# Designing an antibody against a bacterial RES domain-containing protein

A loop phenylalanine stands out at this site on the target, a bacterial RES domain-containing protein: both chains of the starting antibody Fv gather around it.

Target: MTHEHLHVYEVRPRKDKRGVDLISDALPFGRLWYAGADAVANAIGYAEHRSRSHDAVIRVFDESSNVIETHEHKGDFKEW

Starting antibody: VH: QITLKESGPTLVKPTQTLTLTCTFSGFSLSAPGVLESWIRQPPGKALEWLASIDNLDDKAYNPSLKSRLTVTKDTSKNQVVLTMTNMDPVDTATYYCARYYRDSFDYWGQGTLVTVSS VL: DIQMTQSPSSLSTSVGDRVTITCRASQDIDYLLAWYQQKPGKAPKLLIYDATKLQSGVASRFSGSGSGTDFTFTISSLQPEDVATYFCQQGLRSPFTFGQGTKLEIK

Folding the sequences together gives this model.
């Protein structure tokens, strides 16, 4: 991972209706599953936390693969 | 209170298959972002992550050992099973199960020493 | 794979002393670093996560600092029960990798 690369995250509902998948090459396993009423918010929160020192974009999709939310994040872990 | 415990044989012969079971309580694999993991430590050496599994049977394996490892679960028993084929004396280690959460391993079992010798 | 190198490999010091252990990653891992304590015959115990954050129930004399490739673990005032081996671990990507450890002794 280089300093200049944008981290790209997708939050996609699962076909089995058991929650959402957070998908990104920035993740240690490429994918993490989130469930419950706060699944989307928790997925976004983790992505923002994990990539807080990098520019990142988090796109949330509906069941038809339309983007319904976009969260942009500028890296802010720089010292001074 | 979260606990994990490893069970299985402590002595295996070269070429045999090792099967270890992790029994856990105080948390569920259905909790978001949680995976059960296997990590080993040869005597006097660094810890080595082996595998992780989540509630949806998504699995990750250490690429250097992937052809020899299988991880499965039985959620009704709160158990995860590691199978490692073709054991060799260099695989002698203490095997731990541990809970992965947000980039680290926050709870560990006591470990079980597995010795591989003829 | 990301290699984690610790320094020193062993350390002997007195009760009440400040202890410093360093960990270097072979590539930038941001702050995705954890520190563990392992007492003889026991499993590792998570002390510090996200480079600087203290795990619940861990004594305040333990702390962590650093980001990127260079990280420091500190015990502000060594206690007898702190005799152990200490390990760092990177959480950036699989395979997760650990430092070789620093054995801490008293005297």
């Amino acid at each position: 991972m280089t300093h200049e690369h944008l981290h790209v995250y997708e939050v996609r509902p699962r076909k089995d209706k058991r929650g959402v998948d957070l998908i990104s090459d920035a993740l240690p396993f490429g994918r993490l599953w989130y469930a419950g009423a706060d699944a989307v918010a928790n997925a976004i929160g983790y992505a923002e936390h994990r990539s807080r020192s990098h520019d990142a974009v988090i796109r949330v999709f509906d069941e038809s693969s339309n983007v319904i939310e976009t969260h942009e994040h500028k890296g802010d872990f720089k010292e001074w | 209170q979260i606990t994990l415990k490893e069970s299985g044989p402590t002595l295996v012969k070269p070429t045999q298959t090792l099967t270890l079971t992790c029994t856990f309580s105080g948390f569920s694999l259905s909790a978001p972002g949680v995976l059960e993991s296997w990590i080993r430590q040869p005597p006097g050496k660094a810890l080595e992550w082996l595998a992780s599994i989540d509630n949806l049977d998504d699995k990750a394996y250490n690429p250097s050992l992937k052809s020899r490892l299988t991880v499965t679960k039985d959620t009704s028993k709160n158990q995860v099973v590691l199978t490692m084929t073709n054991m060799d004396p260099v695989d002698t280690a203490t095997y731990y199960c541990a809970r992965y959460y947000r980039d680290s391993f926050d709870y560990w079992g006591q470990g079980t020493l597995v010795t591989v010798s003829s | 794979d990301i290699q984690m190198t610790q320094s020193p490999s062993s350390l002997s010091t007195s009760v009440g002393d400040r202890v410093t252990i360093t960990c270097r990653a072979s590539q930038d891992i941001d702050y995705l670093l954890a520190w563990y304590q392992q007492k003889p015959g026991k499993a590792p115990k998570l002390l510090i996560y996200d480079a600087t954050k203290l795990q619940s129930g861990v004594a305040s004399r333990f702390s962590g600092s650093g980001s990127g490739t260079d990280f420091t673990f500190t015990i502000s005032s060594l206690q007898p029960e702190d005799v152990a081996t200490y390990f760092c671990q990177q959480g950036l990507r699989s395979p997760f990798t650990f430092g070789q450890g620093t054995k801490l002794e008293i005297k």

Every structure and outcome here comes from computation, and none from measurement. Numbering runs sequentially along each chain. Each design mutates the template, meaning the best design so far.

## Design 1

Q: What's the binding verdict on heavy-chain D103Q?

A: Unfavorable: weaker predicted binding. The aspartate hydrogen-bonds to target Tyr46 and forms a salt bridge with target Arg50. The variant cannot be placed reliably, but losing the negative charge is a likely cause.

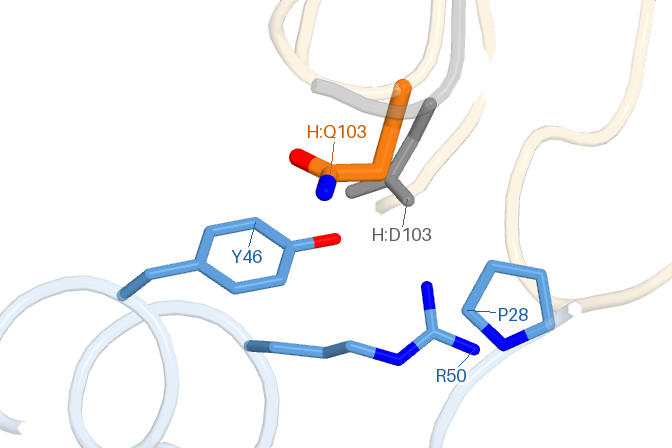
Heavy-chain D103Q overlaid on the template's pose near target Tyr46 and Arg50, with the old side chain gray, the new orange and the target blue. Each close-up shows one of several predicted models, with close polar atoms joined by dashes; the text counts only contacts that most of the models share.

## Design 2

Q: So if I introduce heavy-chain D103N and light-chain L92R, does binding go down?

A: Yes, predicted binding drops sharply, leaving no dependable structure. Asparagine also removes the charge facing target Arg50, while the new arginine, at a position whose backbone bonds to that same residue, may repel it. Either could be responsible.

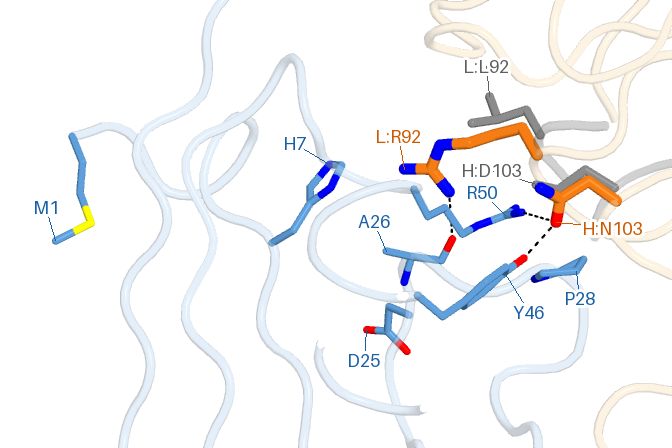
Light-chain L92R and heavy-chain D103N near target Pro28, Tyr46 and Arg50.

## Design 3

Q: What happens to binding if we go with heavy-chain L56I and light-chain F96Y?

A: It is predicted to weaken. The leucine rests against target Arg14, Arg18 and Trp33, and the phenylalanine against target Pro28 and Phe29. Altered branching or an added hydroxyl could disturb these fits, though the new contacts are uncertain.

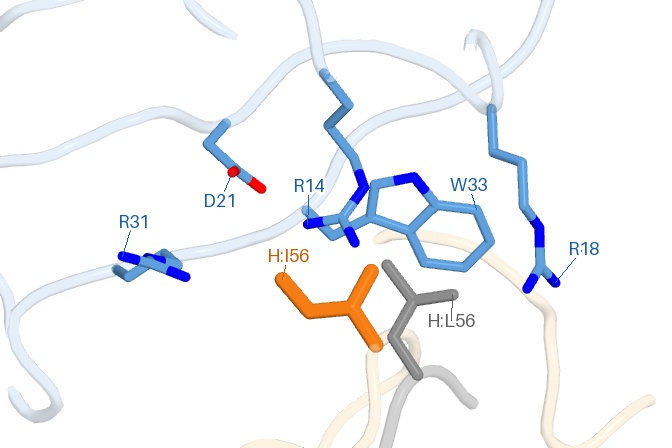
Heavy-chain L56I overlaid on the template's pose near target Arg14, Arg18 and Trp33.

## Design 4

Q: What's the verdict on heavy-chain L56I with light-chain F96W?

A: Unfavorable: weaker modelled binding, with no trustworthy placement. Tryptophan may be too bulky beside target Pro28 and Phe29, but the recurring isoleucine prevents a clean attribution.

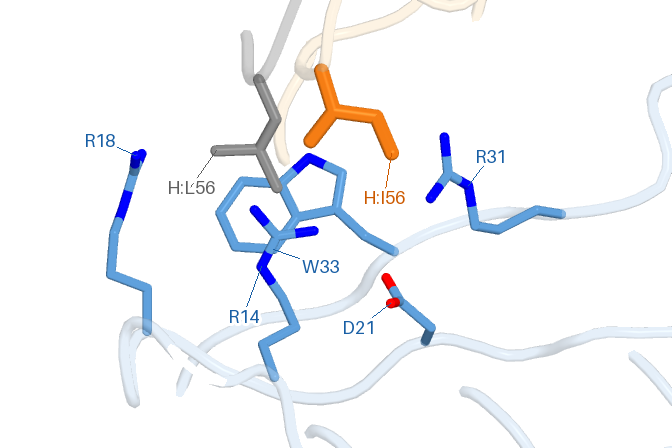
Heavy-chain L56I near target Arg14, Arg18 and Trp33.

## Design 5

Q: If I introduce light-chain K53S and L92S, does binding go down?

A: No, it holds steady in the prediction, and the template stays. The lysine only grazes target His49, so losing that contact probably costs little. Light-chain position 92 keeps its hydrogen bond to target Arg50, which uses backbone atoms that serine also supplies.

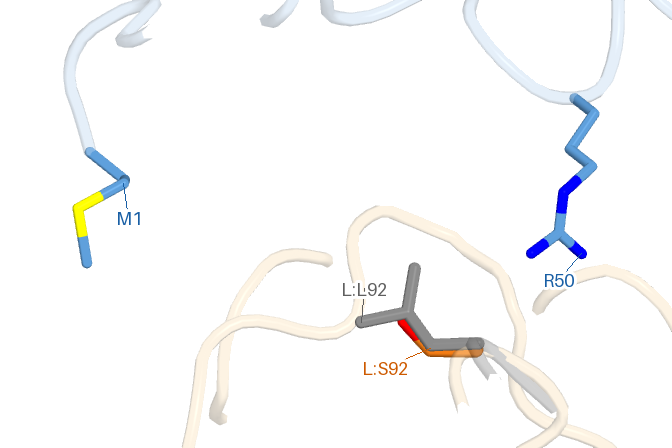
Light-chain L92S near target Met1 and Arg50.

## Design 6

Q: What happens if we go with heavy-chain P32S?

A: Predicted binding improves, making this the template. In CDR-H1, serine keeps proline's contact with target Tyr34 and adds a hydrogen bond to the backbone of target Ala35, plausibly explaining the gain. Elsewhere, heavy-chain Ser52 meets target Phe29, while light-chain Ser94 loses its bond to target Pro28.

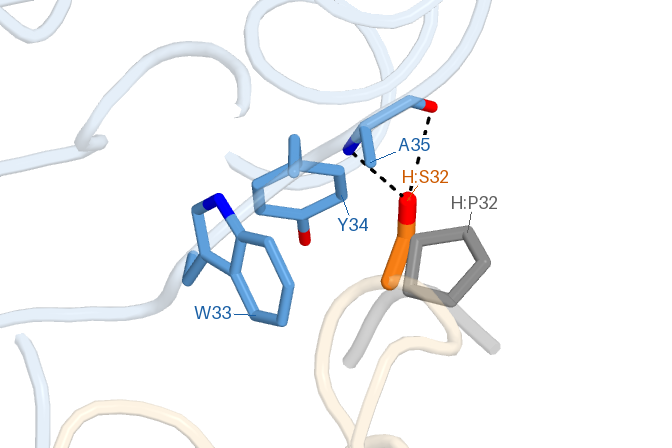
Heavy-chain P32S near target Trp33, Tyr34 and Ala35.

## Design 7

Q: What's the verdict on light-chain D30S and F96E?

A: Unfavorable: weaker computed binding, despite a new salt bridge between light-chain Asp50 and target Arg52. Serine preserves the hydrogen bond to target Ser53. Glutamate still touches target Phe29 but loses target Pro28, and a charge probably suits this nonpolar patch poorly, although neither mutation is tested alone.

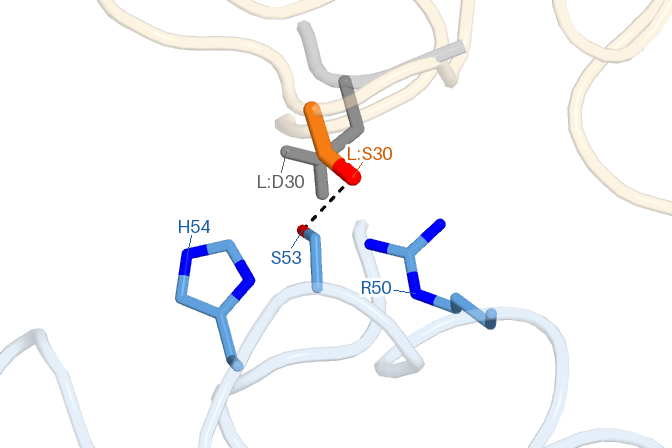
Light-chain D30S near target Arg50, Ser53 and His54.

## Design 8

Q: So if I introduce heavy-chain L56E, does binding go down?

A: No, it is predicted to hold steady, so the template is unchanged. Glutamate retains contact with target Arg14 and Trp33 and forms a salt bridge with the arginine. However, it approaches the like-charged target Asp16, and heavy-chain Asp54 and Asp58 lose their salt bridges to target Arg31. These effects may cancel.

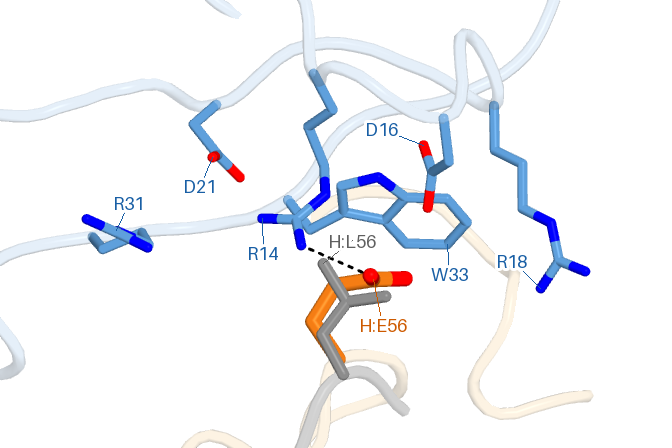
Heavy-chain L56E near target Arg14, Asp16, Arg31 and Trp33.

## Design 9

Q: What happens with heavy-chain N55W and R102F?

A: Predicted binding gets much weaker. The asparagine lies against target Trp33 and the arginine against target Tyr46. Rigid aromatic replacements might crowd those rings, but without a reliable structure the cause remains open.

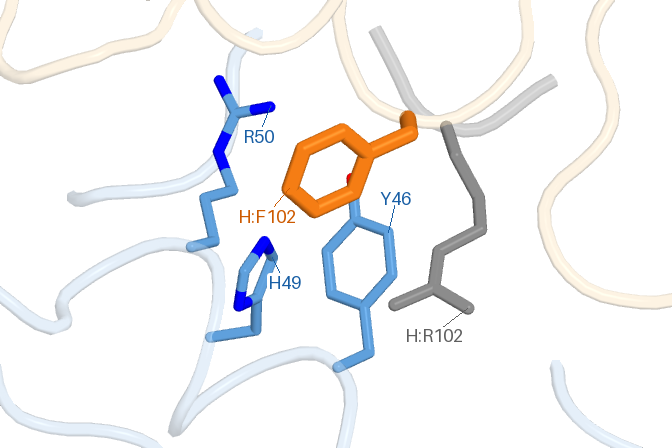
Heavy-chain R102F near target Tyr46, His49 and Arg50.

## Design 10

Q: What's the verdict on light-chain F96Y alone?

A: Unfavorable: far weaker predicted binding, and no clear docking. Tyrosine adds only a hydroxyl to the ring touching target Pro28 and Phe29, suggesting that this spot lacks room or a partner for a polar group.

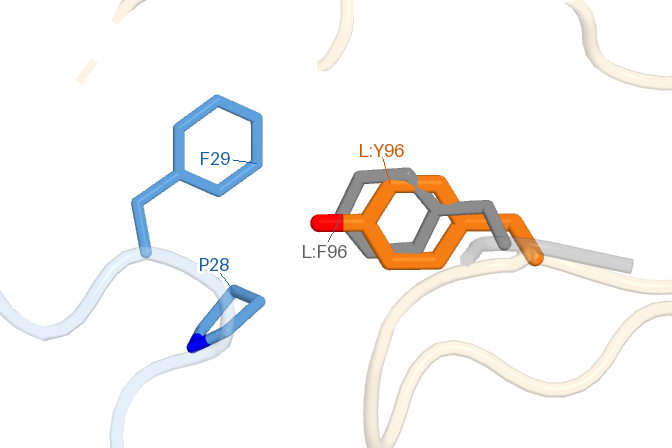
Light-chain F96Y near target Pro28 and Phe29.

## Design 11

Q: If I introduce heavy-chain S32N and N55I, does binding go down?

A: Yes, modelled binding drops. Isoleucine maintains contact with target Trp33. The new asparagine still meets target Tyr34 but lacks serine's hydrogen bond to target Ala35, a plausible cost, though isoleucine may contribute too.

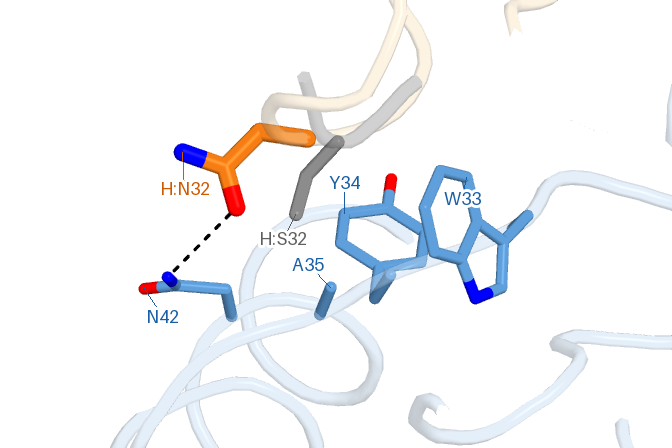
Heavy-chain S32N near target Tyr34, Ala35 and Asn42.

## Design 12

Q: What happens if we go with heavy-chain L56E and light-chain S94T?

A: Predicted binding improves, and both mutations enter the template. Glutamate again pairs with target Arg14. Where serine merely brushes target Pro28, threonine, with its extra methyl, settles against target Pro28 and Phe29, although heavy-chain Trp49 loses touch with the latter. Since glutamate alone is neutral in Design 8, threonine appears to make the difference here.

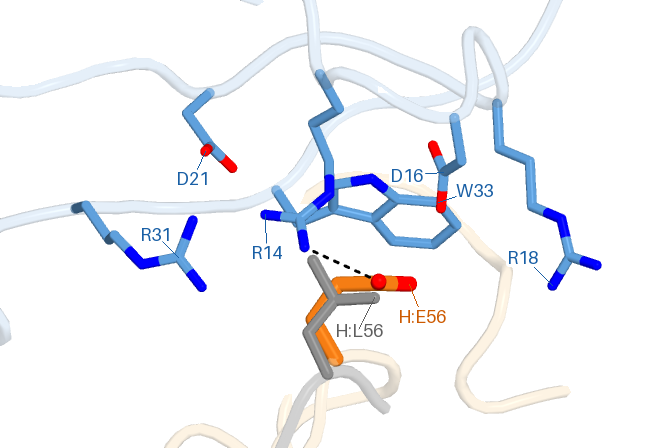
Heavy-chain L56E near target Arg14, Asp16 and Trp33.

## Design 13

Q: What's the verdict on heavy-chain S32P?

A: Unfavorable: much weaker predicted binding, with the placement unresolved. Proline cannot donate a hydrogen bond to target Ala35, which supports the reading of Design 6. The contacts don't explain why the loss is so large, since the starting antibody accommodates proline.

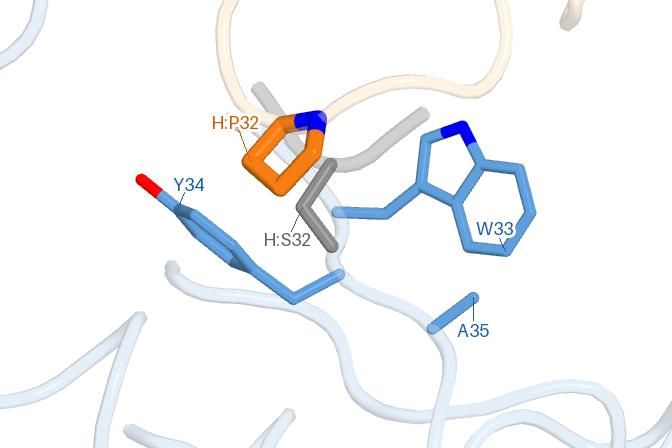
Heavy-chain S32P near target Trp33, Tyr34 and Ala35.

## Design 14

Q: So if I introduce heavy-chain N55V and D58L, does binding go down?

A: No, it is predicted to go up, and this becomes the template. Valine keeps the contact with target Trp33, while leucine trades a salt bridge with target Arg31 for contact with target Phe29. More nonpolar surface against these rings may help, but neither CDR-H2 mutation can be credited separately.

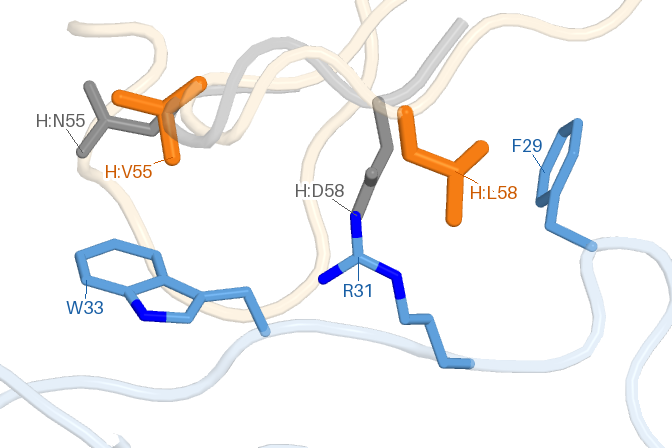
Heavy-chain D58L and N55V near target Phe29, Arg31 and Trp33.

## Design 15

Q: What happens with heavy-chain G33W and light-chain T94W?

A: Computed binding gets far weaker, and no convincing complex emerges. The glycine bonds backbone to backbone with target Trp33, and the threonine sits against target Pro28 and Phe29. Tryptophan could obstruct either close approach.

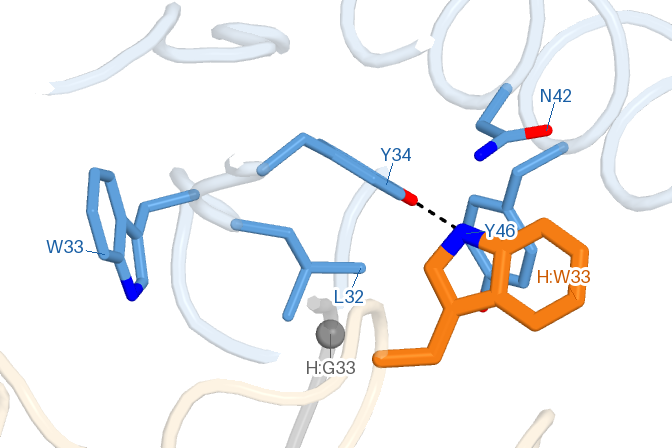
Heavy-chain G33W near target Trp33, Tyr34 and Tyr46.

## What the target wants

Design 14 is the best overall, carrying heavy-chain P32S, N55V, L56E and D58L with light-chain S94T. It is predicted to bind far better than the start, with moderate confidence in its interface.

Final antibody: VH: QITLKESGPTLVKPTQTLTLTCTFSGFSLSASGVLESWIRQPPGKALEWLASIDVEDLKAYNPSLKSRLTVTKDTSKNQVVLTMTNMDPVDTATYYCARYYRDSFDYWGQGTLVTVSS VL: DIQMTQSPSSLSTSVGDRVTITCRASQDIDYLLAWYQQKPGKAPKLLIYDATKLQSGVASRFSGSGSGTDFTFTISSLQPEDVATYFCQQGLRTPFTFGQGTKLEIK

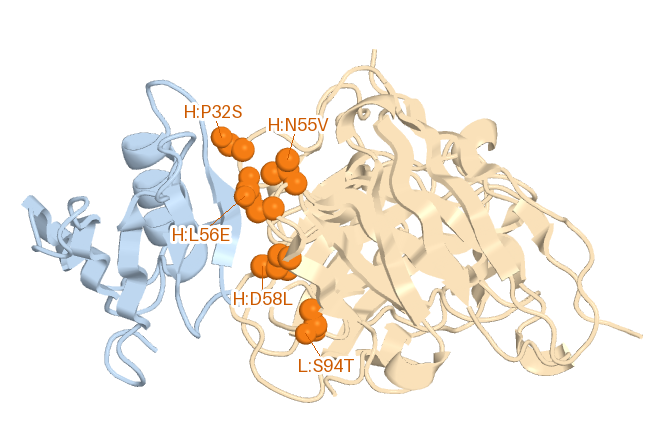
The final complex, with the target pale blue, the binder pale orange and mutated side chains as orange spheres.

The predictions favor a snug, largely nonpolar enclosure for target Phe29, including light-chain Phe96 and Thr94 and heavy-chain Leu35, Leu58 and Tyr100. Along the target strand, they favor small residues that hydrogen-bond to its backbone: heavy-chain Ser32 and Gly33. Heavy-chain Val55 suits target Trp33, while heavy-chain position 56 accepts leucine or glutamate. Target Tyr46 and Arg50 are best served by the negative heavy-chain Asp103, supported by backbone bonds from light-chain positions 91 and 92 to the arginine.

The predictions argue against neutralizing heavy-chain Asp103, restoring heavy-chain Pro32 or adding polarity at light-chain position 96. Less certainly, because those mutations come in pairs, they also disfavor bulky new aromatics at close contacts.